The target was a YlbF family regulator from Gemmatimonadota.

Target sequence: MLEDKANELGRLIGQSPEYQGLKRTSDALNDDREAVALLQRMEKLRGEAQQLIQRGENPTEEMEKQLDELLEKIQQQSVYQRAVAAQENFDKLMLRVNQWIMDGMKKGAASPIITLS

Starting nanobody, numbered sequentially along the chain: QVQLVESGGGLVQAGGSLRLSCAASGFSIGSYTMGWYRQAPGKQRELVAAIFLRGSTIYADFVEGRFTISRGNAKNTVYLQMNSLSVEDTAVYYCATIGRFLNPDFPDYWGQGTQVTVSS

The two are predicted to dock like this:
Amino acid sequence: MLEDKANELGRLIGQSPEYQGLKRTSDALNDDREAVALLQRMEKLRGEAQQLIQRGENPTEEMEKQLDELLEKIQQQSVYQRAVAAQENFDKLMLRVNQWIMDGMKKGAASPIITLS
Amino acid sequence: QVQLVESGGGLVQAGGSLRLSCAASGFSIGSYTMGWYRQAPGKQRELVAAIFLRGSTIYADFVEGRFTISRGNAKNTVYLQMNSLSVEDTAVYYCATIGRFLNPDFPDYWGQGTQVTVSS
């Protein structure tokens, strides 16, 4: 059954070191009050920059400098570094999984035809 | 609303270069792994390049060192510099998100595509 195989694949991905690392590091990041505060400030400032862009304006040089400073601060946080590394590892796994699915579809389309209709 | 808009495609002679741009709105590209995909007529869509959250990159084997993916976070834009183009590079090129930091349930976003045609 296609559904059963898809659920099995999902379970295997969920058990992978990459997914478990992503979940663990994301939880640790979200529990770190300093890191959350920095990310919230970055998101607020990016939202303000986006509003300017929607009005046909450019983000100010000061906004760009503030974003760079906030990024520099968050990148110094070990909890952030670990979360980003884990996300990257998971993204690499999912790119490979997608390639394996694509290869499988090519093989299925090339299978010998035994039709019952 | 979320939007990815590609530009910079066109007709180019073999051996030439093009620079594709992908402008994002409604979200921050710094929160996603970003990728370029391509689809030639009659073929499946395939990954060309990806840039990860920390700036590391991967490329499909067929790129053979000819393309470079990059991004400008302040302009919220992803780029694909394509050099030494050949006829086999003729395709529609798409910008897409691949994953999301902190929330794997977010939907993937795709652009509308930009045509690249390489003439011999």
């Amino acid at each position: 059954m296609l559904e059963d195989k898809a659920n099995e694949l999902g379970r295997l991905i969920g058990q992978s070191p990459e997914y478990q690392g992503l979940k663990r590091t994301s939880d640790a990041l979200n529990d770190d009050r300093e890191a959350v505060a920095l990310l919230q400030r970055m998101e607020k400032l990016r939202g303000e920059a986006q509003q300017l862009i929607q009005r046909g304006e450019n983000p100010t040089e000061e906004m760009e400098k503030q974003l760079d400073e906030l990024l520099e601060k968050i990148q110094q946080q070990s909890v952030y570094q670990r979360a980003v590394a884990a996300q990257e590892n998971f993204d690499k796994l999912m790119l490979r999984v997608n390639q394996w699915i694509m290869d499988g579809m090519k093989k299925g389309a090339a299978s010998p035809i035994i039709t019952l209709s | 609303q979320v939007q990815l808009v590609e530009s910079g495609g066109g007709l180019v002679q073999a051996g030439g270069s093009l620079r594709l741009s992908c402008a994002a709105s409604g979200f921050s590209i710094g929160s996603y792994t970003m990728g370029w995909y391509r689809q030639a007529p009659g073929k499946q869509r395939e990954l060309v390049a990806a840039i990860f959250l920390r700036g590391s990159t991967i490329y499909a084997d067929f790129v053979e060192g000819r393309f470079t993916i990059s991004r400008g976070n302040a302009k919220n834009t992803v780029y694909l510099q394509m050099n030494s183009l050949s006829v086999e590079d003729t395709a529609v090129y798409y910008c897409a998100t691949i994953g999301r930091f902190l929330n794997p349930d977010f939907p993937d976003y795709w652009g509308q595509g930009t045509q690249v045609t390489v003439s011999s």

Nothing was measured at the bench; every structure and outcome was a computed prediction.

## Round 1: L53N

The L53N replacement seemed to hurt predicted binding. In CDR2, L53 had rested against target V84 and Q87, and the variant could not be placed reliably. A polar amide was probably a poor partner for the valine. The starting design remained the incumbent.

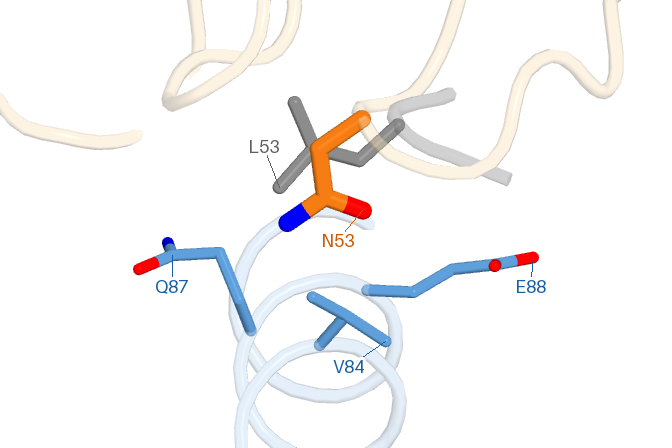
L53N near target V84, Q87 and E88, with the old side chain gray, the new one orange and target residues blue. Only one of the repeated predictions is pictured each time, with dashes for its possible hydrogen bonds; a bond that most other predictions lack is treated as absent in the text.

## Round 2: S28T+L53P+R100P

The binder was modified through S28T+L53P+R100P, and its predicted affinity fell. Binder S28 had hydrogen-bonded to target R46, L53 had met target V84 and Q87, and R100 had grazed that glutamine. No dependable pose emerged. The prolines may have distorted CDR2 and CDR3, but no single replacement could be blamed.

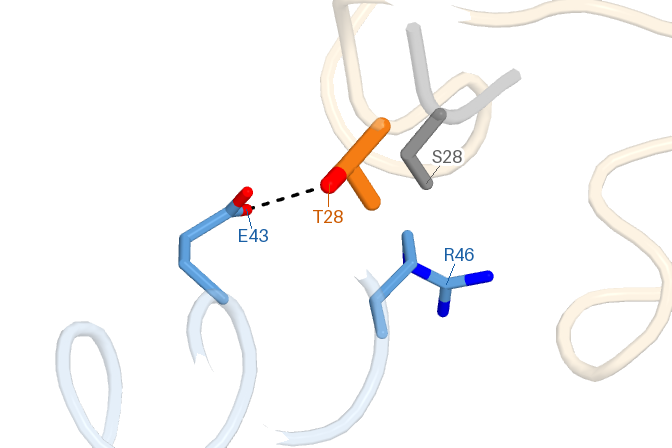
S28T beside target E43 and R46.

## Round 3: T33I

In the T33I variant, the modelled interaction was weakened. T33 in CDR1 had hydrogen-bonded to target D91 and leaned against it. Isoleucine kept the branching but lacked the hydroxyl, a plausible cause, although the variant's placement was uncertain.

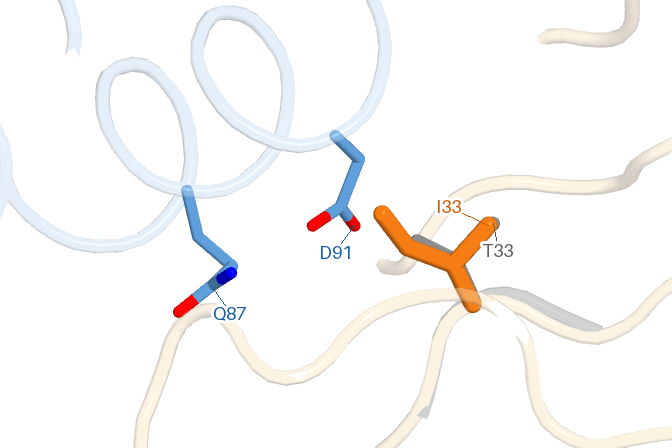
T33I laid onto the earlier pose, near target Q87 and D91.

## Round 4: R100Y

The binder bearing R100Y was predicted to perform like the incumbent. This CDR3 position traded a glancing touch on target Q87 for packing against target F90. The aromatic contact brought no evident advantage, so arginine stayed.

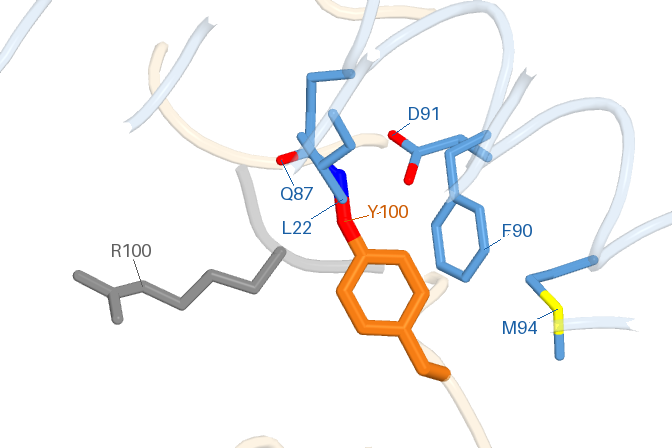
R100Y near target Q87 and F90, with the old binder laid onto the new pose.

## Round 5: F52M

Once F52M was in the sequence, computed affinity was about unchanged. Methionine kept the CDR2 ring's contacts with target E88, D91 and K92 but lost L95, while the backbone of binder L102 gained a hydrogen bond to target Q87. A flexible nonpolar chain apparently sufficed, but was not adopted.

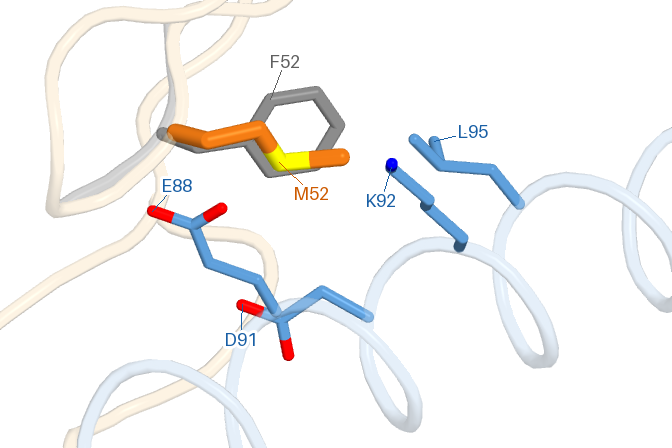
F52M among target E88, D91, K92 and L95.

## Round 6: F101M

Assessed F101M; predicted verdict inconsequential. In CDR3, F101 had nestled among target L29, Y80, A83, V84 and Q87. Methionine held no lasting contact, and binder framework A74 lost touch with target E64. The contacts did not explain why this cost so little. Phenylalanine was retained.

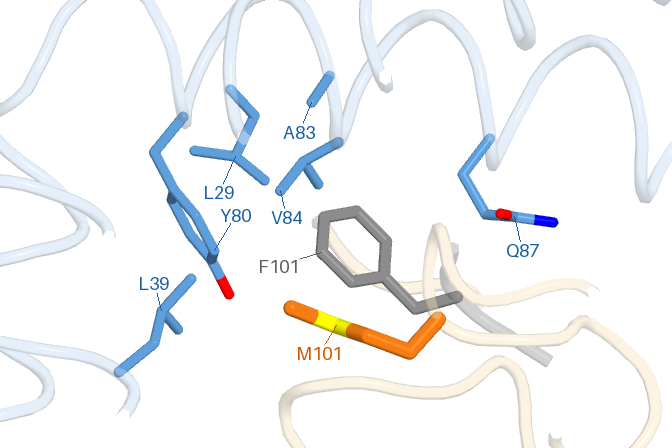
F101M with target L29, Y80, A83, V84 and Q87.

## Round 7: R54Y+F106Y+P107Q

The R54Y+F106Y+P107Q combination seemed to help predicted binding, and became the incumbent. In CDR2, R54 had touched target V84 and A85 and formed a salt bridge with E88; tyrosine instead lay against target Q75 and V84. CDR3 positions 106 and 107 had no persistent contact before or after.

Elsewhere, binder P104 gained packing against target Y19 and F90, and the binder's L102 backbone bonded to target Q87. Binder S28 lost target R46, and binder F52 lost target L95. CDR3 may have settled differently, but the credit could not be divided among the replacements.

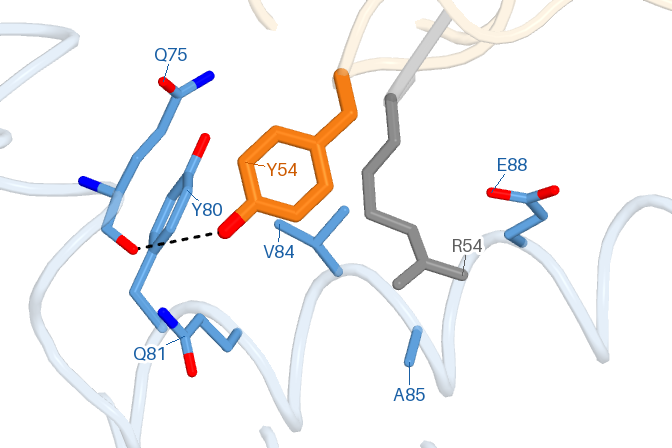
R54Y near target Q75, V84, A85 and E88.

## Round 8: P104F

With the binder modified through P104F, predicted affinity rose sharply. The CDR3 proline had contacted target Y19, L22 and F90. Phenylalanine kept these and reached target K23, while binder S28 again touched target R46. The larger ring probably covered this mostly hydrophobic helical patch more fully. P104F was carried forward.

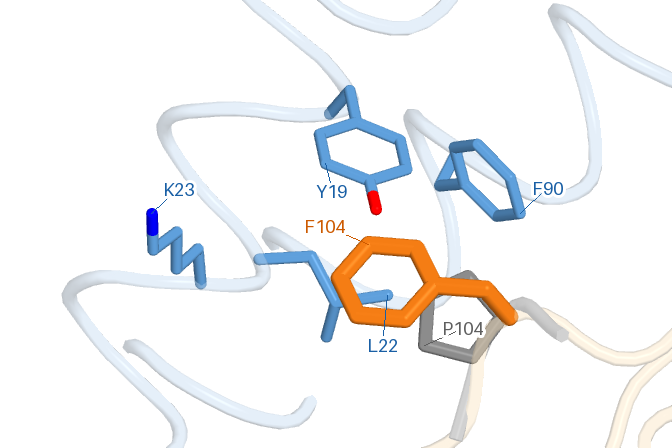
P104F with target Y19, L22, K23 and F90.

## Round 9: Y106E

In the Y106E variant, the computed interaction was greatly weakened. Binder Y106 by then lay against target M94 and N98, whereas glutamate found no stable partner. Binder R100 also lost its backbone hydrogen bond to target Q87, and binder F104 slipped off target F90. A charge near the methionine may have unsettled the wider loop.

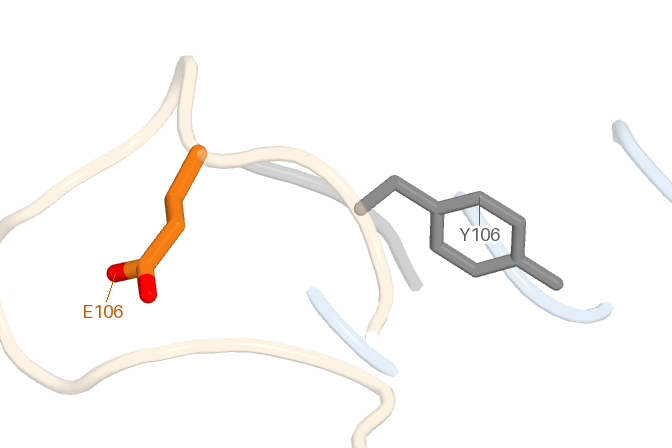
Y106E, with the old binder laid onto the new pose and no target residue close enough to draw.

## Round 10: Q107L

The binder bearing Q107L roughly matched the incumbent in the predictions. Glutamine had made no consistent contact, and leucine only brushed target N98. Binder Y106 gained a hydrogen bond to the target's M94 backbone and contact with its L95, to no clear benefit. Position 107 looked peripheral, and glutamine stayed.

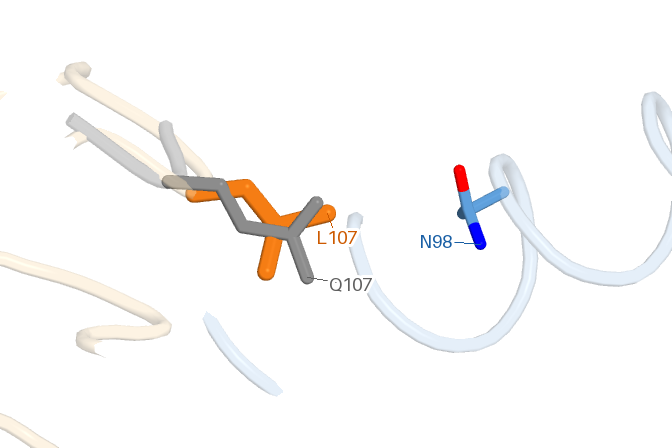
Q107L beside target N98.

## Round 11: F101L

Once F101L was in place, expected affinity was much lower. Leucine still reached target L29 and A83, but no longer Y80, V84 or Q87. Binder R100 and L102 lost their backbone bonds to target Q87, and binder F104 lost target F90. A new contact between binder I98 and target D91 did not compensate. The ring may have braced this version of CDR3, although methionine had been tolerated in the starting design.

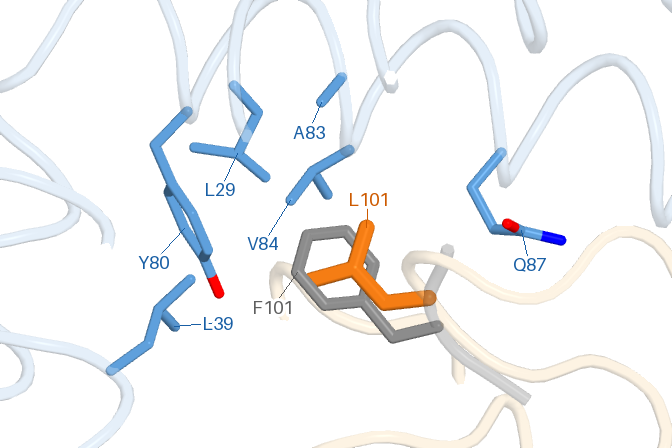
F101L with target L29, Y80, A83, V84 and Q87.

## Round 12: F101Y+F104Q+Y106E

Assessed F101Y+F104Q+Y106E; predicted verdict strongly detrimental. The replacements added polarity where CDR3 rings had met the target around L29, F90 and M94, respectively, and no trustworthy pose resulted. Y106E had been very damaging alone, so the share of the others was unclear.

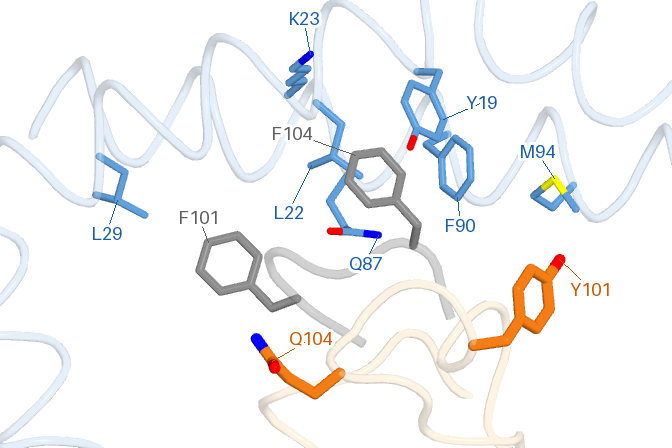
F101Y and F104Q laid onto the earlier pose, near target Y19, L29, Q87 and F90.

## Round 13: N103S

N103S appeared to help modelled binding and joined the incumbent. Asparagine and serine both hydrogen-bonded to target Q87 through the CDR3 backbone, so the contacts left the gain unexplained. The smaller side chain may have suited the loop's shape.

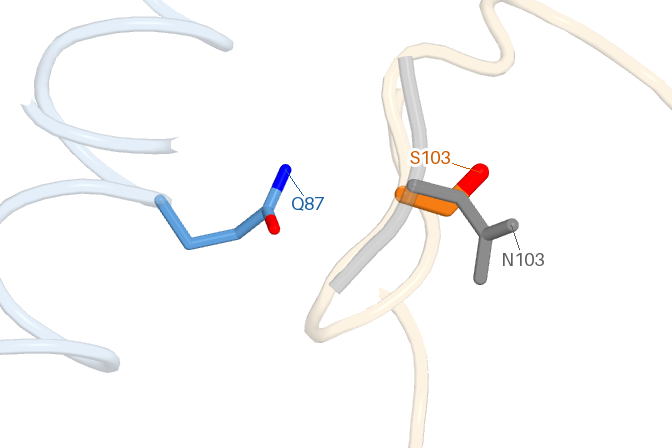
N103S beside target Q87.

## Round 14: T33L

The binder was altered through T33L, and its predicted affinity dropped steeply. Leucine touched target D91 but lost threonine's hydrogen bond to it, and binder R100 lost its backbone bond to target Q87. Together with T33I, this suggested that the carboxylate needed a small hydrogen-bond donor opposite it.

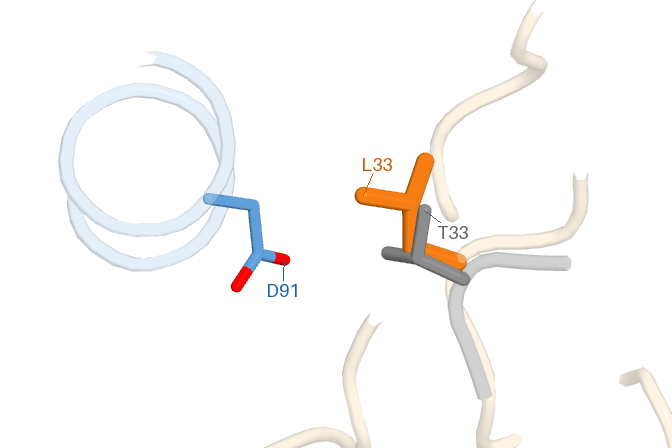
T33L beside target D91.

## Round 15: F104Q

In the F104Q variant, the predicted interaction was weakened. Glutamine still reached target Y19, L22 and K23 but lost F90. As proline had also fared worse than phenylalanine, the patch seemed to reward both size and nonpolar surface.

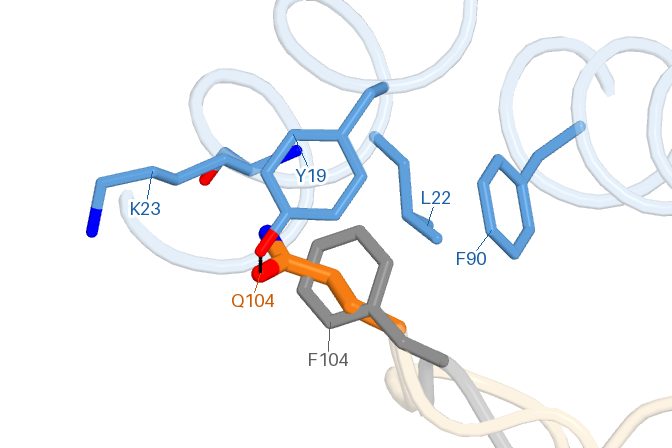
F104Q with target Y19, L22, K23 and F90.

## Round 16: F101N

The binder bearing F101N fell far short of the incumbent in computed binding. Asparagine merely grazed target Q87, giving up the ring's contacts with target L29, Y80, A83 and V84. It was probably too short and polar for that largely hydrophobic site.

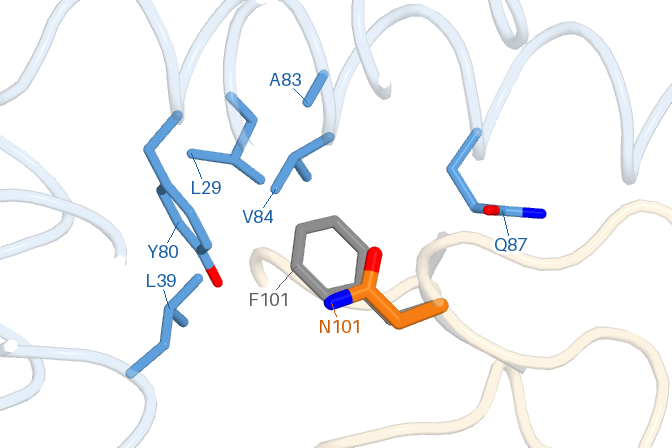
F101N with target L29, Y80, A83, V84 and Q87.

## Round 17: T33R+F52Y+L102I

Once T33R+F52Y+L102I was introduced, predicted affinity was far lower. Binder T33 had bonded to target D91, and binder F52 had covered target E88, D91 and K92. Binder L102 had touched target S26 and L29, its backbone bonding to target Q87. The variant had no credible placement. Arginine may have been too bulky despite complementing the aspartate's charge, but its effect was not isolated.

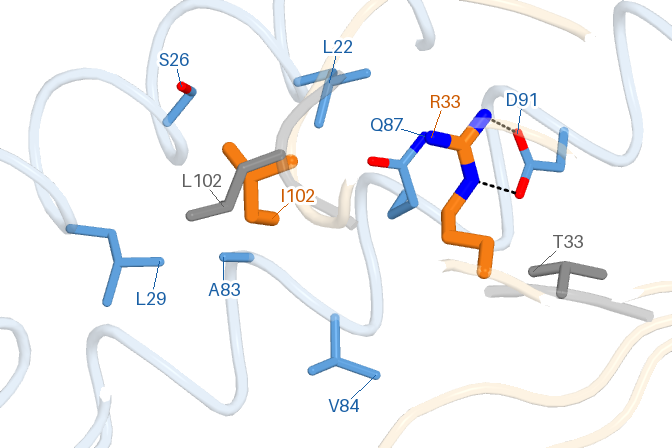
L102I and T33R near target S26, L29, Q87 and D91.

## Round 18: Y106Q

Assessed Y106Q; predicted verdict roughly neutral, so tyrosine stayed. Glutamine kept contact with target M94 and lost N98. Because similarly sized glutamate had fared so poorly, negative charge seemed a likelier cause of that loss than removal of the ring.

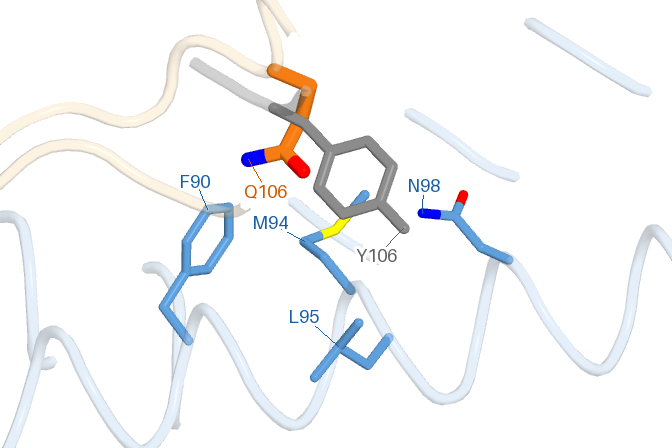
Y106Q near target F90, M94, L95 and N98.

## Final design

The best design carried R54Y+N103S+P104F+F106Y+P107Q. It was predicted to bind far better than the start, with a confidently modelled interface.

Final sequence: QVQLVESGGGLVQAGGSLRLSCAASGFSIGSYTMGWYRQAPGKQRELVAAIFLYGSTIYADFVEGRFTISRGNAKNTVYLQMNSLSVEDTAVYYCATIGRFLSFDYQDYWGQGTQVTVSS

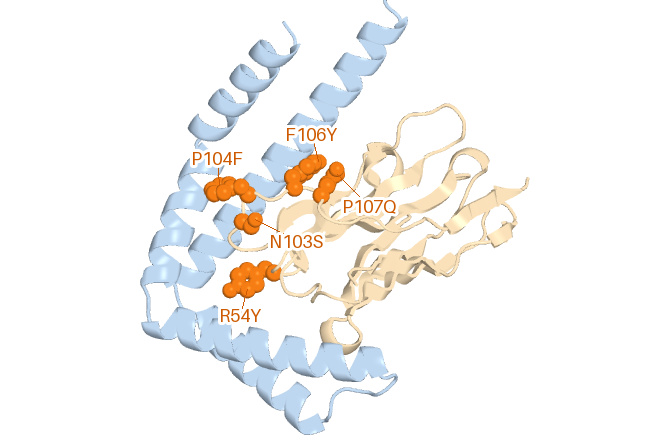
The whole final complex, with the target pale blue, the binder pale orange and side chains that differ from the start as orange spheres.

## What the predictions favored

The predictions favored a CDR3 with phenylalanine at 101, against target L29, Y80, A83 and V84, and at 104, against target Y19, L22, K23 and F90. The backbones of binder R100, L102 and S103 hydrogen-bonded to target Q87, with serine preferred over asparagine at 103. In CDR1, position 33 did best with a small donor, threonine, facing target D91.

In CDR2, leucine was preferred at 53, and 52 accepted phenylalanine or methionine. Binder Y54 was supported only as part of a combination. Binder position 106 accepted uncharged tyrosine or glutamine beside target M94, while 100 tolerated tyrosine and 107 leucine.

The predictions argued against larger aliphatic residues at binder position 33, asparagine at 53, leucine or asparagine at 101, glutamine or proline at 104, and negative charge at 106.